Target, the crossover junction endodeoxyribonuclease RuvC from Bacillota: MFDYYLDLSSTNSGVVLVGEKVIYITSWNFSKFKKKSKIKVEWQIEKMRYISTYINDFIKKYPPKSFTAEGIFIKKEFLASSETLMKVHGMVIEKFINYPIKYIPPANIKKNITGKGNASKELVRQNICKKLNIQGINYDEADALALMLTDKNLSEFQSLEKQIIYLEEKND

Starting minibinder: SPRRLVLEADLEGYRVRIYEAPEGRLFLITVIFRDARGRVRTRRARAARRPNDDWLREIAAFLLR

Structure prediction before any mutation:
Amino acid sequence: MFDYYLDLSSTNSGVVLVGEKVIYITSWNFSKFKKKSKIKVEWQIEKMRYISTYINDFIKKYPPKSFTAEGIFIKKEFLASSETLMKVHGMVIEKFINYPIKYIPPANIKKNITGKGNASKELVRQNICKKLNIQGINYDEADALALMLTDKNLSEFQSLEKQIIYLEEKND
Amino acid sequence: SPRRLVLEADLEGYRVRIYEAPEGRLFLITVIFRDARGRVRTRRARAARRPNDDWLREIAAFLLR
């Protein structure tokens, strides 16, 4: 059973699973979804069905123990794209309704990782790489790890010597 | 730059190979198994740290789900 740490997106979500001795880093790539309808509500429903099936298949393979996510911020200039993201959050909350659920504000995550609540994505990534002694992660992966390290104690991971595994998006 | 095989083991129903990637301090894990039709298949992952025997079984079980 796995603790889920999710940087949710309607296109590409960062995913960290915490097992007993191993931390798995992956992503949920929803950008392969293709609209069939030109009518907004219809293609949004199509997209929600696509995402739901994707997540259900994943959860079936990797049974959850908990779910933690970054809190939602909606900027005025991105309101239309935020509608789909809010639907994704509601869907995921429902799938995890019988497990512990936590949301952590983005500023708290950034402050915990870098000391600056308004840190850039690159500064967050650099700090994550240094703290875990890893390299070659993208921003979505770094954000999910930052979320995990804000919920869990860094010294726990250092003293336990947990393994970090990067999963390929297409594993045969 | 050539990768170096650092472990190969036969386990119950699958084989594991681990290579050390040059210069990157990464470990390339390949799990080789037969699917339900008898075809040889592989699952791959990258490890940030050298796997040990305890982690190897957990990683393989994860990849074969």

All structures and binding outcomes here were predicted computationally, not measured in an experiment.

## Design 1: R41K/R44L/P51E/E58T

R41K/R44L/P51E/E58T ranked far worse than the starting design, which remained the running best. Binder R41 had formed a salt bridge with target D172, and E58, on the binder's helix, had hydrogen-bonded to the backbone of target K21. Threonine may have been too short to do likewise, but the variant could not be placed reliably on the target.

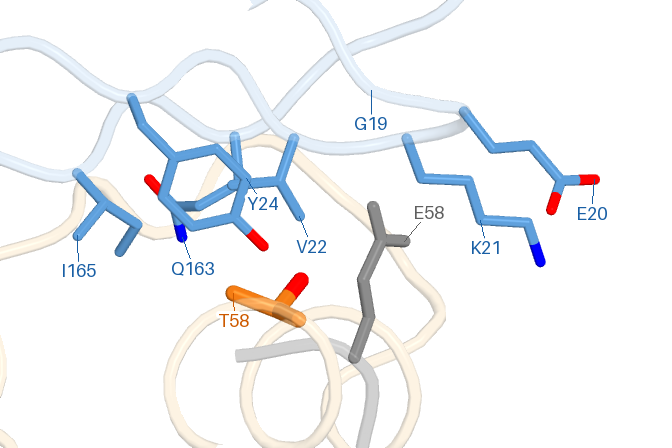
E58T overlaid on the earlier pose near target K21 and V22, with the old side chain gray, the new one orange and target residues blue. Throughout, dashed lines are the polar contacts of just the one model drawn; a bond that most other predictions lack is treated as absent in the text.

## Design 2: F62Y

Predicted affinity fell with F62Y, and the edit was dropped. The binder's phenylalanine had reached from the helix into a hydrophobic patch of target F2, L17, Y24, Y62 and L167. The new pose was uncertain, but tyrosine adds only a hydroxyl, which was plausibly costly to bury there.

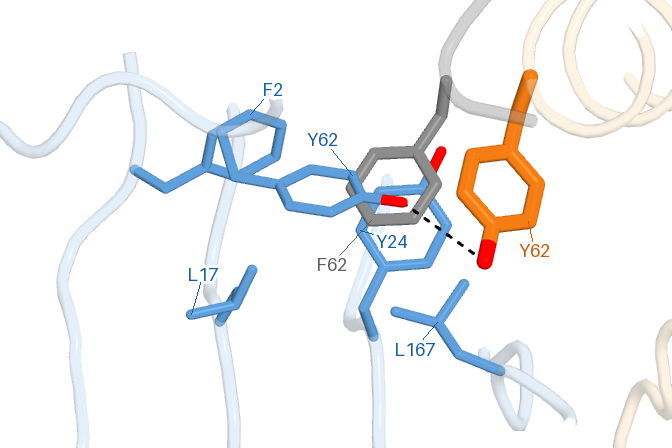
Binder edit F62Y among target F2, L17, Y24, Y62 and L167.

## Design 3: R65Y

R65Y gave a poorer predicted binder than the start. The binder's terminal arginine had rested against target F2, K61 and Y62 and hydrogen-bonded to the K61 backbone. A rigid ring may have combined those roles less well, though no dependable pose emerged to show it.

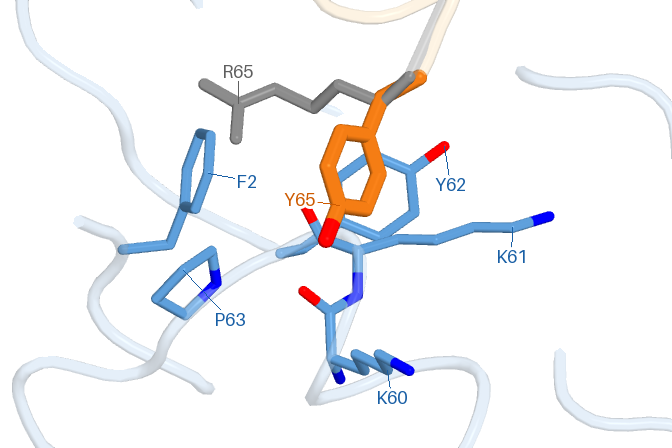
R65Y overlaid on the earlier pose near target F2, K61 and Y62.

## Design 4: R50V/E58R

R50V/E58R was expected to reduce affinity sharply and was discarded. Binder R50 had only grazed target Q163, whereas E58 had engaged target K21 and V22. Placing a positive charge beside that lysine was one possible cause, but the pose was unreliable and the two effects could not be separated.

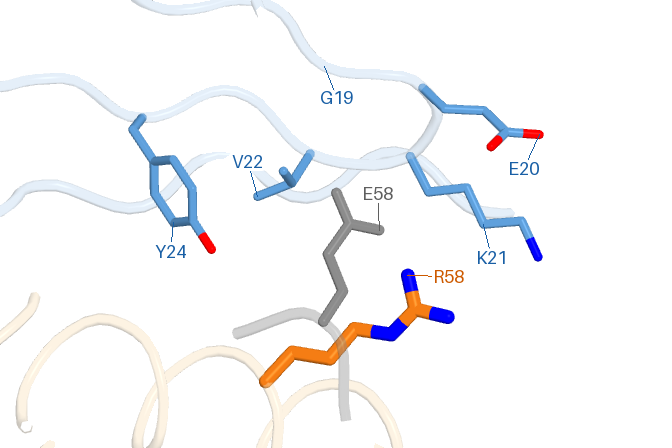
E58R near target E20, K21 and V22.

## Design 5: R50T/F62W

With R50T/F62W, predicted affinity fell far below that of the start. The binder's position was unresolved. Tryptophan may have been too bulky for the target patch that had held binder F62, although the loop edit could also have contributed.

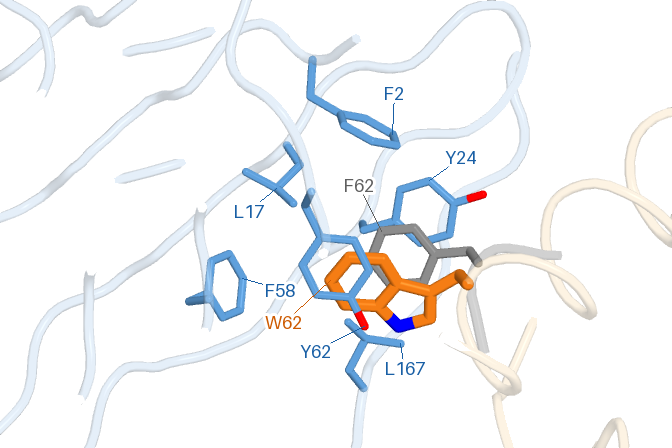
F62W overlaid on the earlier pose among target F2, L17, Y24 and Y62.

## Design 6: G24Q/I29A/R41H/A47N

G24Q/I29A/R41H/A47N ranked far worse than the start. Binder I29 and A47 had both brushed target I165, and R41 had paired with target D172. Shrinking one nonpolar strand residue and making another polar might have disturbed the binder's own packing; with no trustworthy pose, the cause stayed open.

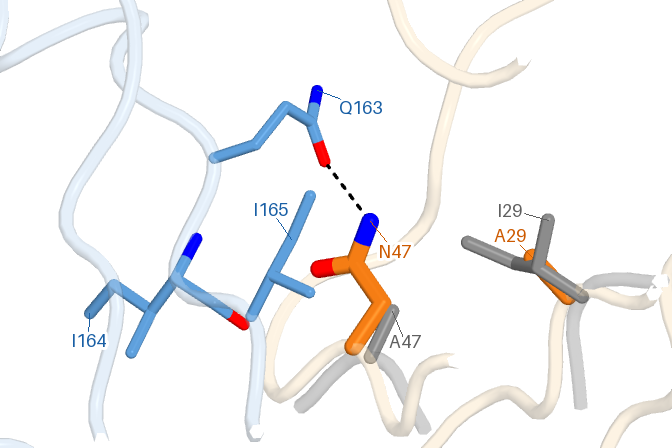
A47N and I29A near target Q163, I164 and I165.

## Design 7: R43Q/A47D/R49L/W55F

R43Q/A47D/R49L/W55F was predicted to diminish binding greatly and was not kept. Binder R43 had formed a salt bridge with target D172, R49 had hydrogen-bonded to the backbone of target L132 and K162, and W55 had lain against target V22 and Q163. Losing both arginines' polar groups may have mattered, but the new arrangement was too uncertain to tell.

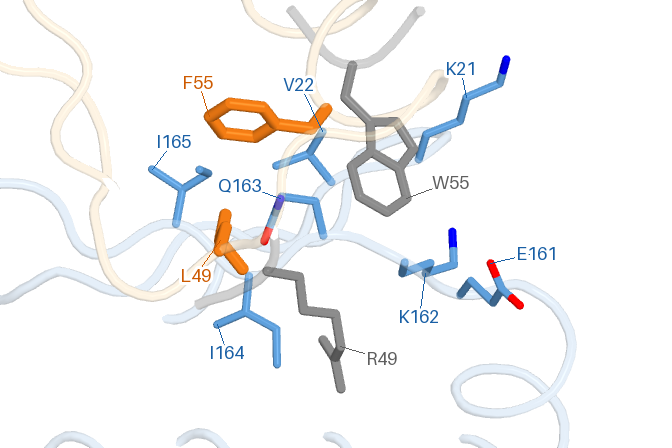
R49L and W55F overlaid on the earlier pose near target V22, K162 and Q163.

## Design 8: I29V/R49E/E58Y/F62L

I29V/R49E/E58Y/F62L made a much poorer predicted binder, leaving the start as the running best. It replaced binder R49 and E58, both hydrogen-bonded to the target backbone, along with the ring in the hydrophobic patch. No credible pose was available to distinguish their effects.

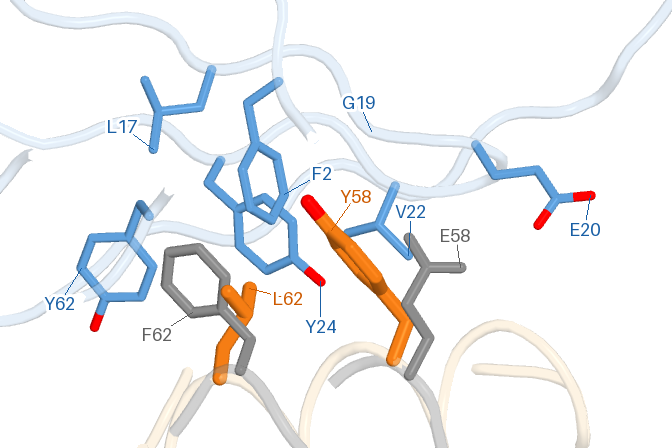
F62L and E58Y overlaid on the earlier pose near target F2, V22 and Y24.

## Design 9: W55Q

Predicted affinity rose sharply with W55Q, which became the running best. Like tryptophan, the glutamine on the binder's helix lay against target V22 and Q163, but it added hydrogen bonds to target Q163 and the E161 backbone. Nearby, binder D54 gained contact with target K21, and binder E58 with target E20 and K21. A slimmer amide probably suited this polar edge and let the helix settle closer.

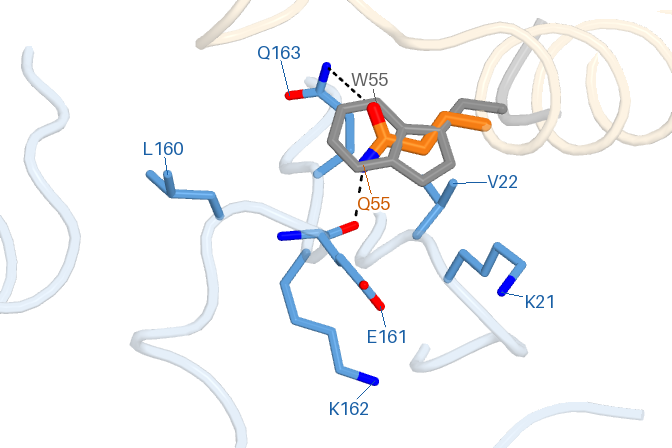
W55Q near target V22, E161 and Q163.

## Design 10: E23D/R25A/A45V/Q55W

E23D/R25A/A45V/Q55W ranked far worse than the W55Q design. The restored tryptophan spread over target K21 and E161 through I164 but lacked glutamine's hydrogen bonds, and binder E58 lost its packing against target E20. Given design 9, the reversal was the likeliest cause: touching more residues apparently did not make up for the missing polar contacts.

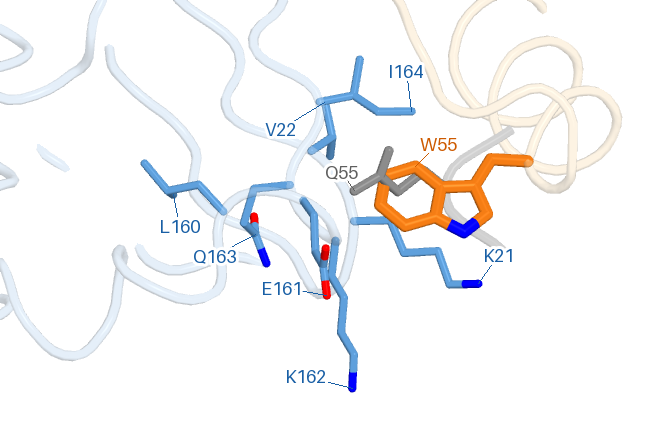
Q55W near target K21, E161, K162, Q163 and I164.

## Design 11: T42Y/A45S/R46V/Q55I

Predicted affinity fell steeply with T42Y/A45S/R46V/Q55I, and none of the edits was kept. Binder R46 had leaned on target Y166 while their backbones paired. Valine offered less reach there, and isoleucine could not supply the side-chain hydrogen bonds of binder Q55. Either might have hurt, but the complex was not modelled with confidence.

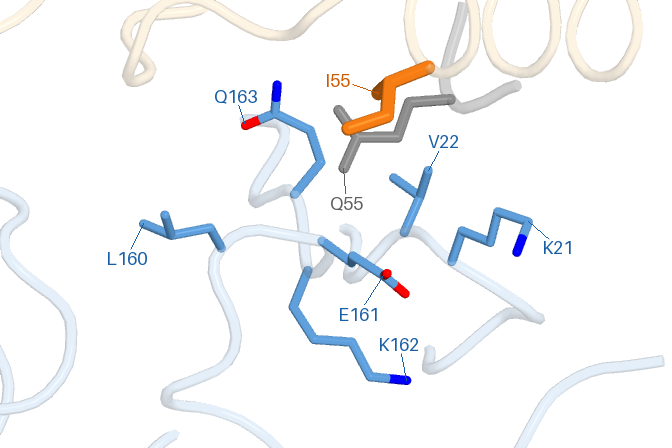
Q55I overlaid on the earlier pose near target V22, E161 and Q163.

## Design 12: R25K

R25K left predicted affinity about the same, so the running best stood. In this binder loop, arginine had skimmed target N133 and Q135, while lysine sat more firmly against Q135. The swap preserved the charge at a seemingly peripheral contact.

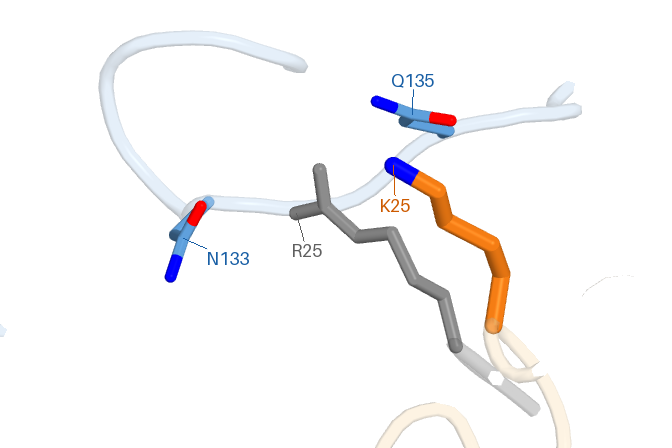
R25K beside target N133 and Q135.

## Design 13: R25K/A45V

R25K/A45V ranked about level with the running best and was not adopted. Binder A45 had made only glancing contact with target I165, Y166 and L167. Valine, well suited to a strand, packed against I165, but that brought no evident gain.

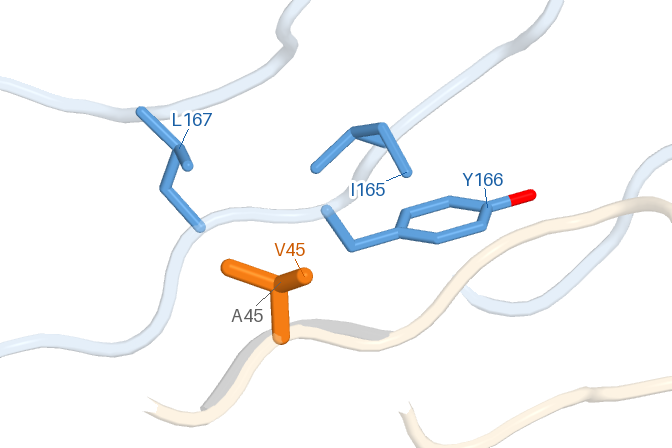
A45V beside target I165, Y166 and L167.

## Design 14: A48P/Q55I/E58R/F62L

A48P/Q55I/E58R/F62L was expected to reduce affinity greatly and was dropped. Proline, which has no backbone NH, lost the hydrogen bond between binder A48 and target I164, and isoleucine lost those of binder Q55. Binder R58 gained a salt bridge with target E20, but gave up glutamate's backbone partners and sat near the like-charged target K21. Binder L62 no longer reached target L17. Any of these losses could have contributed.

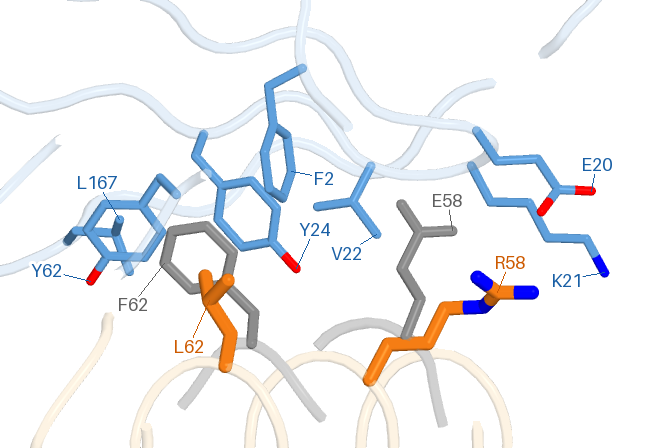
E58R and F62L near target F2, E20, K21 and Y24.

## Design 15: A47T/E58R

A47T/E58R was a far poorer predicted binder than the running best. Threonine packed against target Q163 and I165, but arginine kept only a contact with target K21, where glutamate had hydrogen-bonded to the backbone of E20, K21 and V22. Binder D54, Q55 and I59 also lost packing on that stretch, suggesting that the helix had loosened.

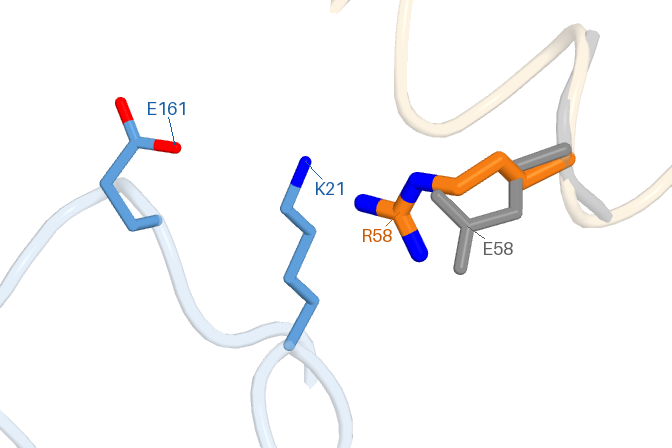
E58R near target K21 and E161, with the old binder overlaid on the new pose.

## Design 16: R25K/F27R

R25K/F27R was predicted to boost binding, and both edits joined W55Q in the running best. Binder K25 again met target Q135, while position 27 had no stable target contact before or after. Target Q163 gained packing from binder A47 but lost its hydrogen bond to Q55. Since R25K alone had been neutral, F27R appeared to make the difference, though the contacts did not explain how.

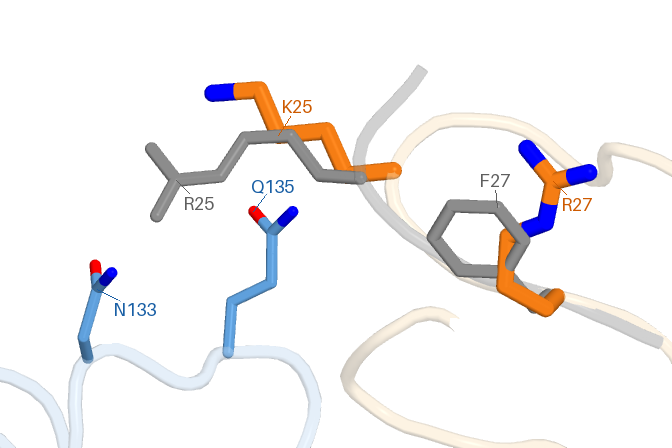
R25K and F27R with target N133 and Q135.

## Design 17: R44N/F62W

R44N/F62W ranked far worse than the new running best. Binder position 44 lost only a faint contact with target E168. Tryptophan gave up phenylalanine's contacts with target L17 and L167 and touched target K61 and P63 instead, suggesting that the larger ring fitted less deeply in the patch.

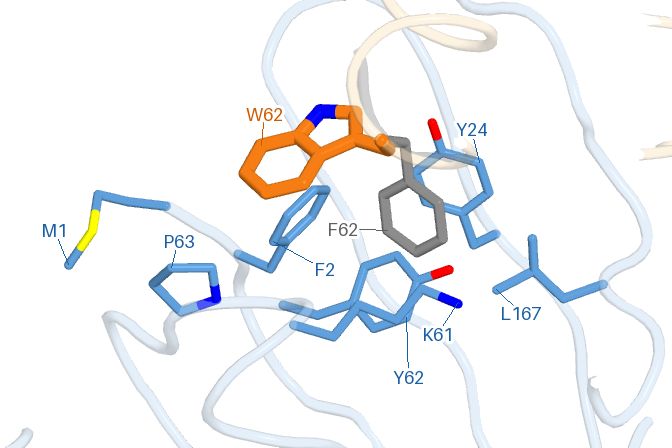
F62W among target F2, Y24, K61, Y62 and P63.

## Design 18: R46L/E58V/F62M/R65L

R46L/E58V/F62M/R65L was predicted to diminish binding severely, and the running best held. All the replaced binder residues had engaged the target, including R46 through a salt bridge with target E168. Aliphatic side chains probably could not stand in for their polar and aromatic contacts, although the pose was too doubtful to check.

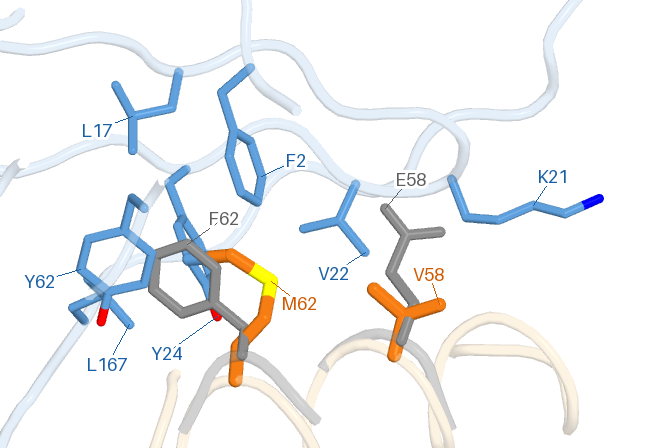
F62M and E58V near target F2, K21, V22 and Y24.

## Design 19: P22E/A45V/R50K/N52D

P22E/A45V/R50K/N52D gave a better predicted binder and became the running best. Binder V45 tightened alanine's light contact with target I165, and R46 gained packing on target K170, while R65 lost it on target K61. Binder position 50 still only grazed target Q163, and positions 22 and 52 still had no lasting contact. No edit could be credited alone, particularly as A45V had brought no gain in design 13.

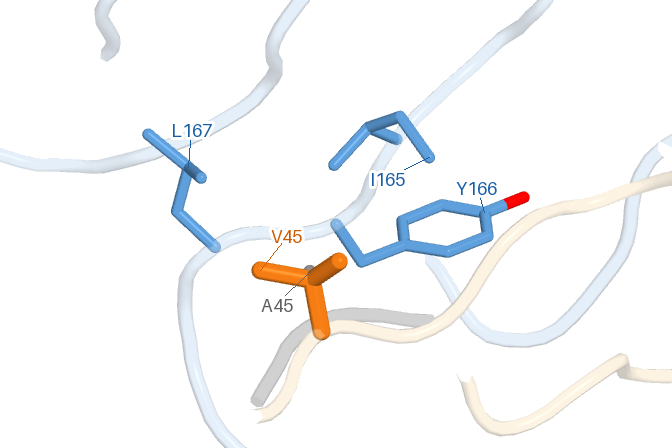
A45V beside target I165, Y166 and L167.

## Overall best design

Design 19 ranked best overall, and far better than the start. It carried P22E/R25K/F27R/A45V/R50K/N52D/W55Q.

Its sequence: SPRRLVLEADLEGYRVRIYEAEEGKLRLITVIFRDARGRVRTRRVRAARKPDDDQLREIAAFLLR

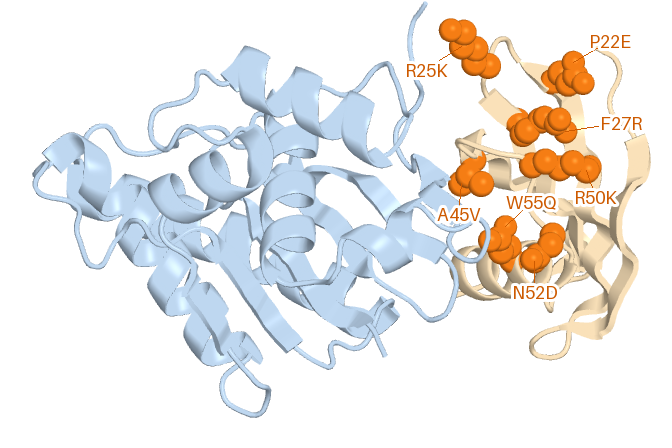
The whole final complex, with the target pale blue, the binder pale orange and side chains that differ from the start as orange spheres.

## What the target wanted from a binder

The predictions favored a binder that paired backbones with the target's Q163–Y166 strand, through binder R46 and A48, and laid a helix alongside. The clearest preference was glutamine over tryptophan at binder position 55, where an amide could hydrogen-bond to target E161 and Q163. At position 62, phenylalanine was preferred to tyrosine in the target's F2, L17, Y24, Y62 and L167 patch, and at position 65, arginine was preferred to tyrosine beside target K61.

The favored designs also kept binder E58 against the target's E20–V22 backbone, R49 as a hydrogen-bond donor near target L132, and hydrophobic I59, never varied, on target V22 and I165. Binder position 25 tolerated arginine or lysine, and position 45 alanine or valine.

The predictions argued against replacing binder R46, R49 or E58, and against proline at 48, isoleucine at 55, or tryptophan, leucine or methionine at 62. These warnings were less certain, because each of those edits came only in combination with others.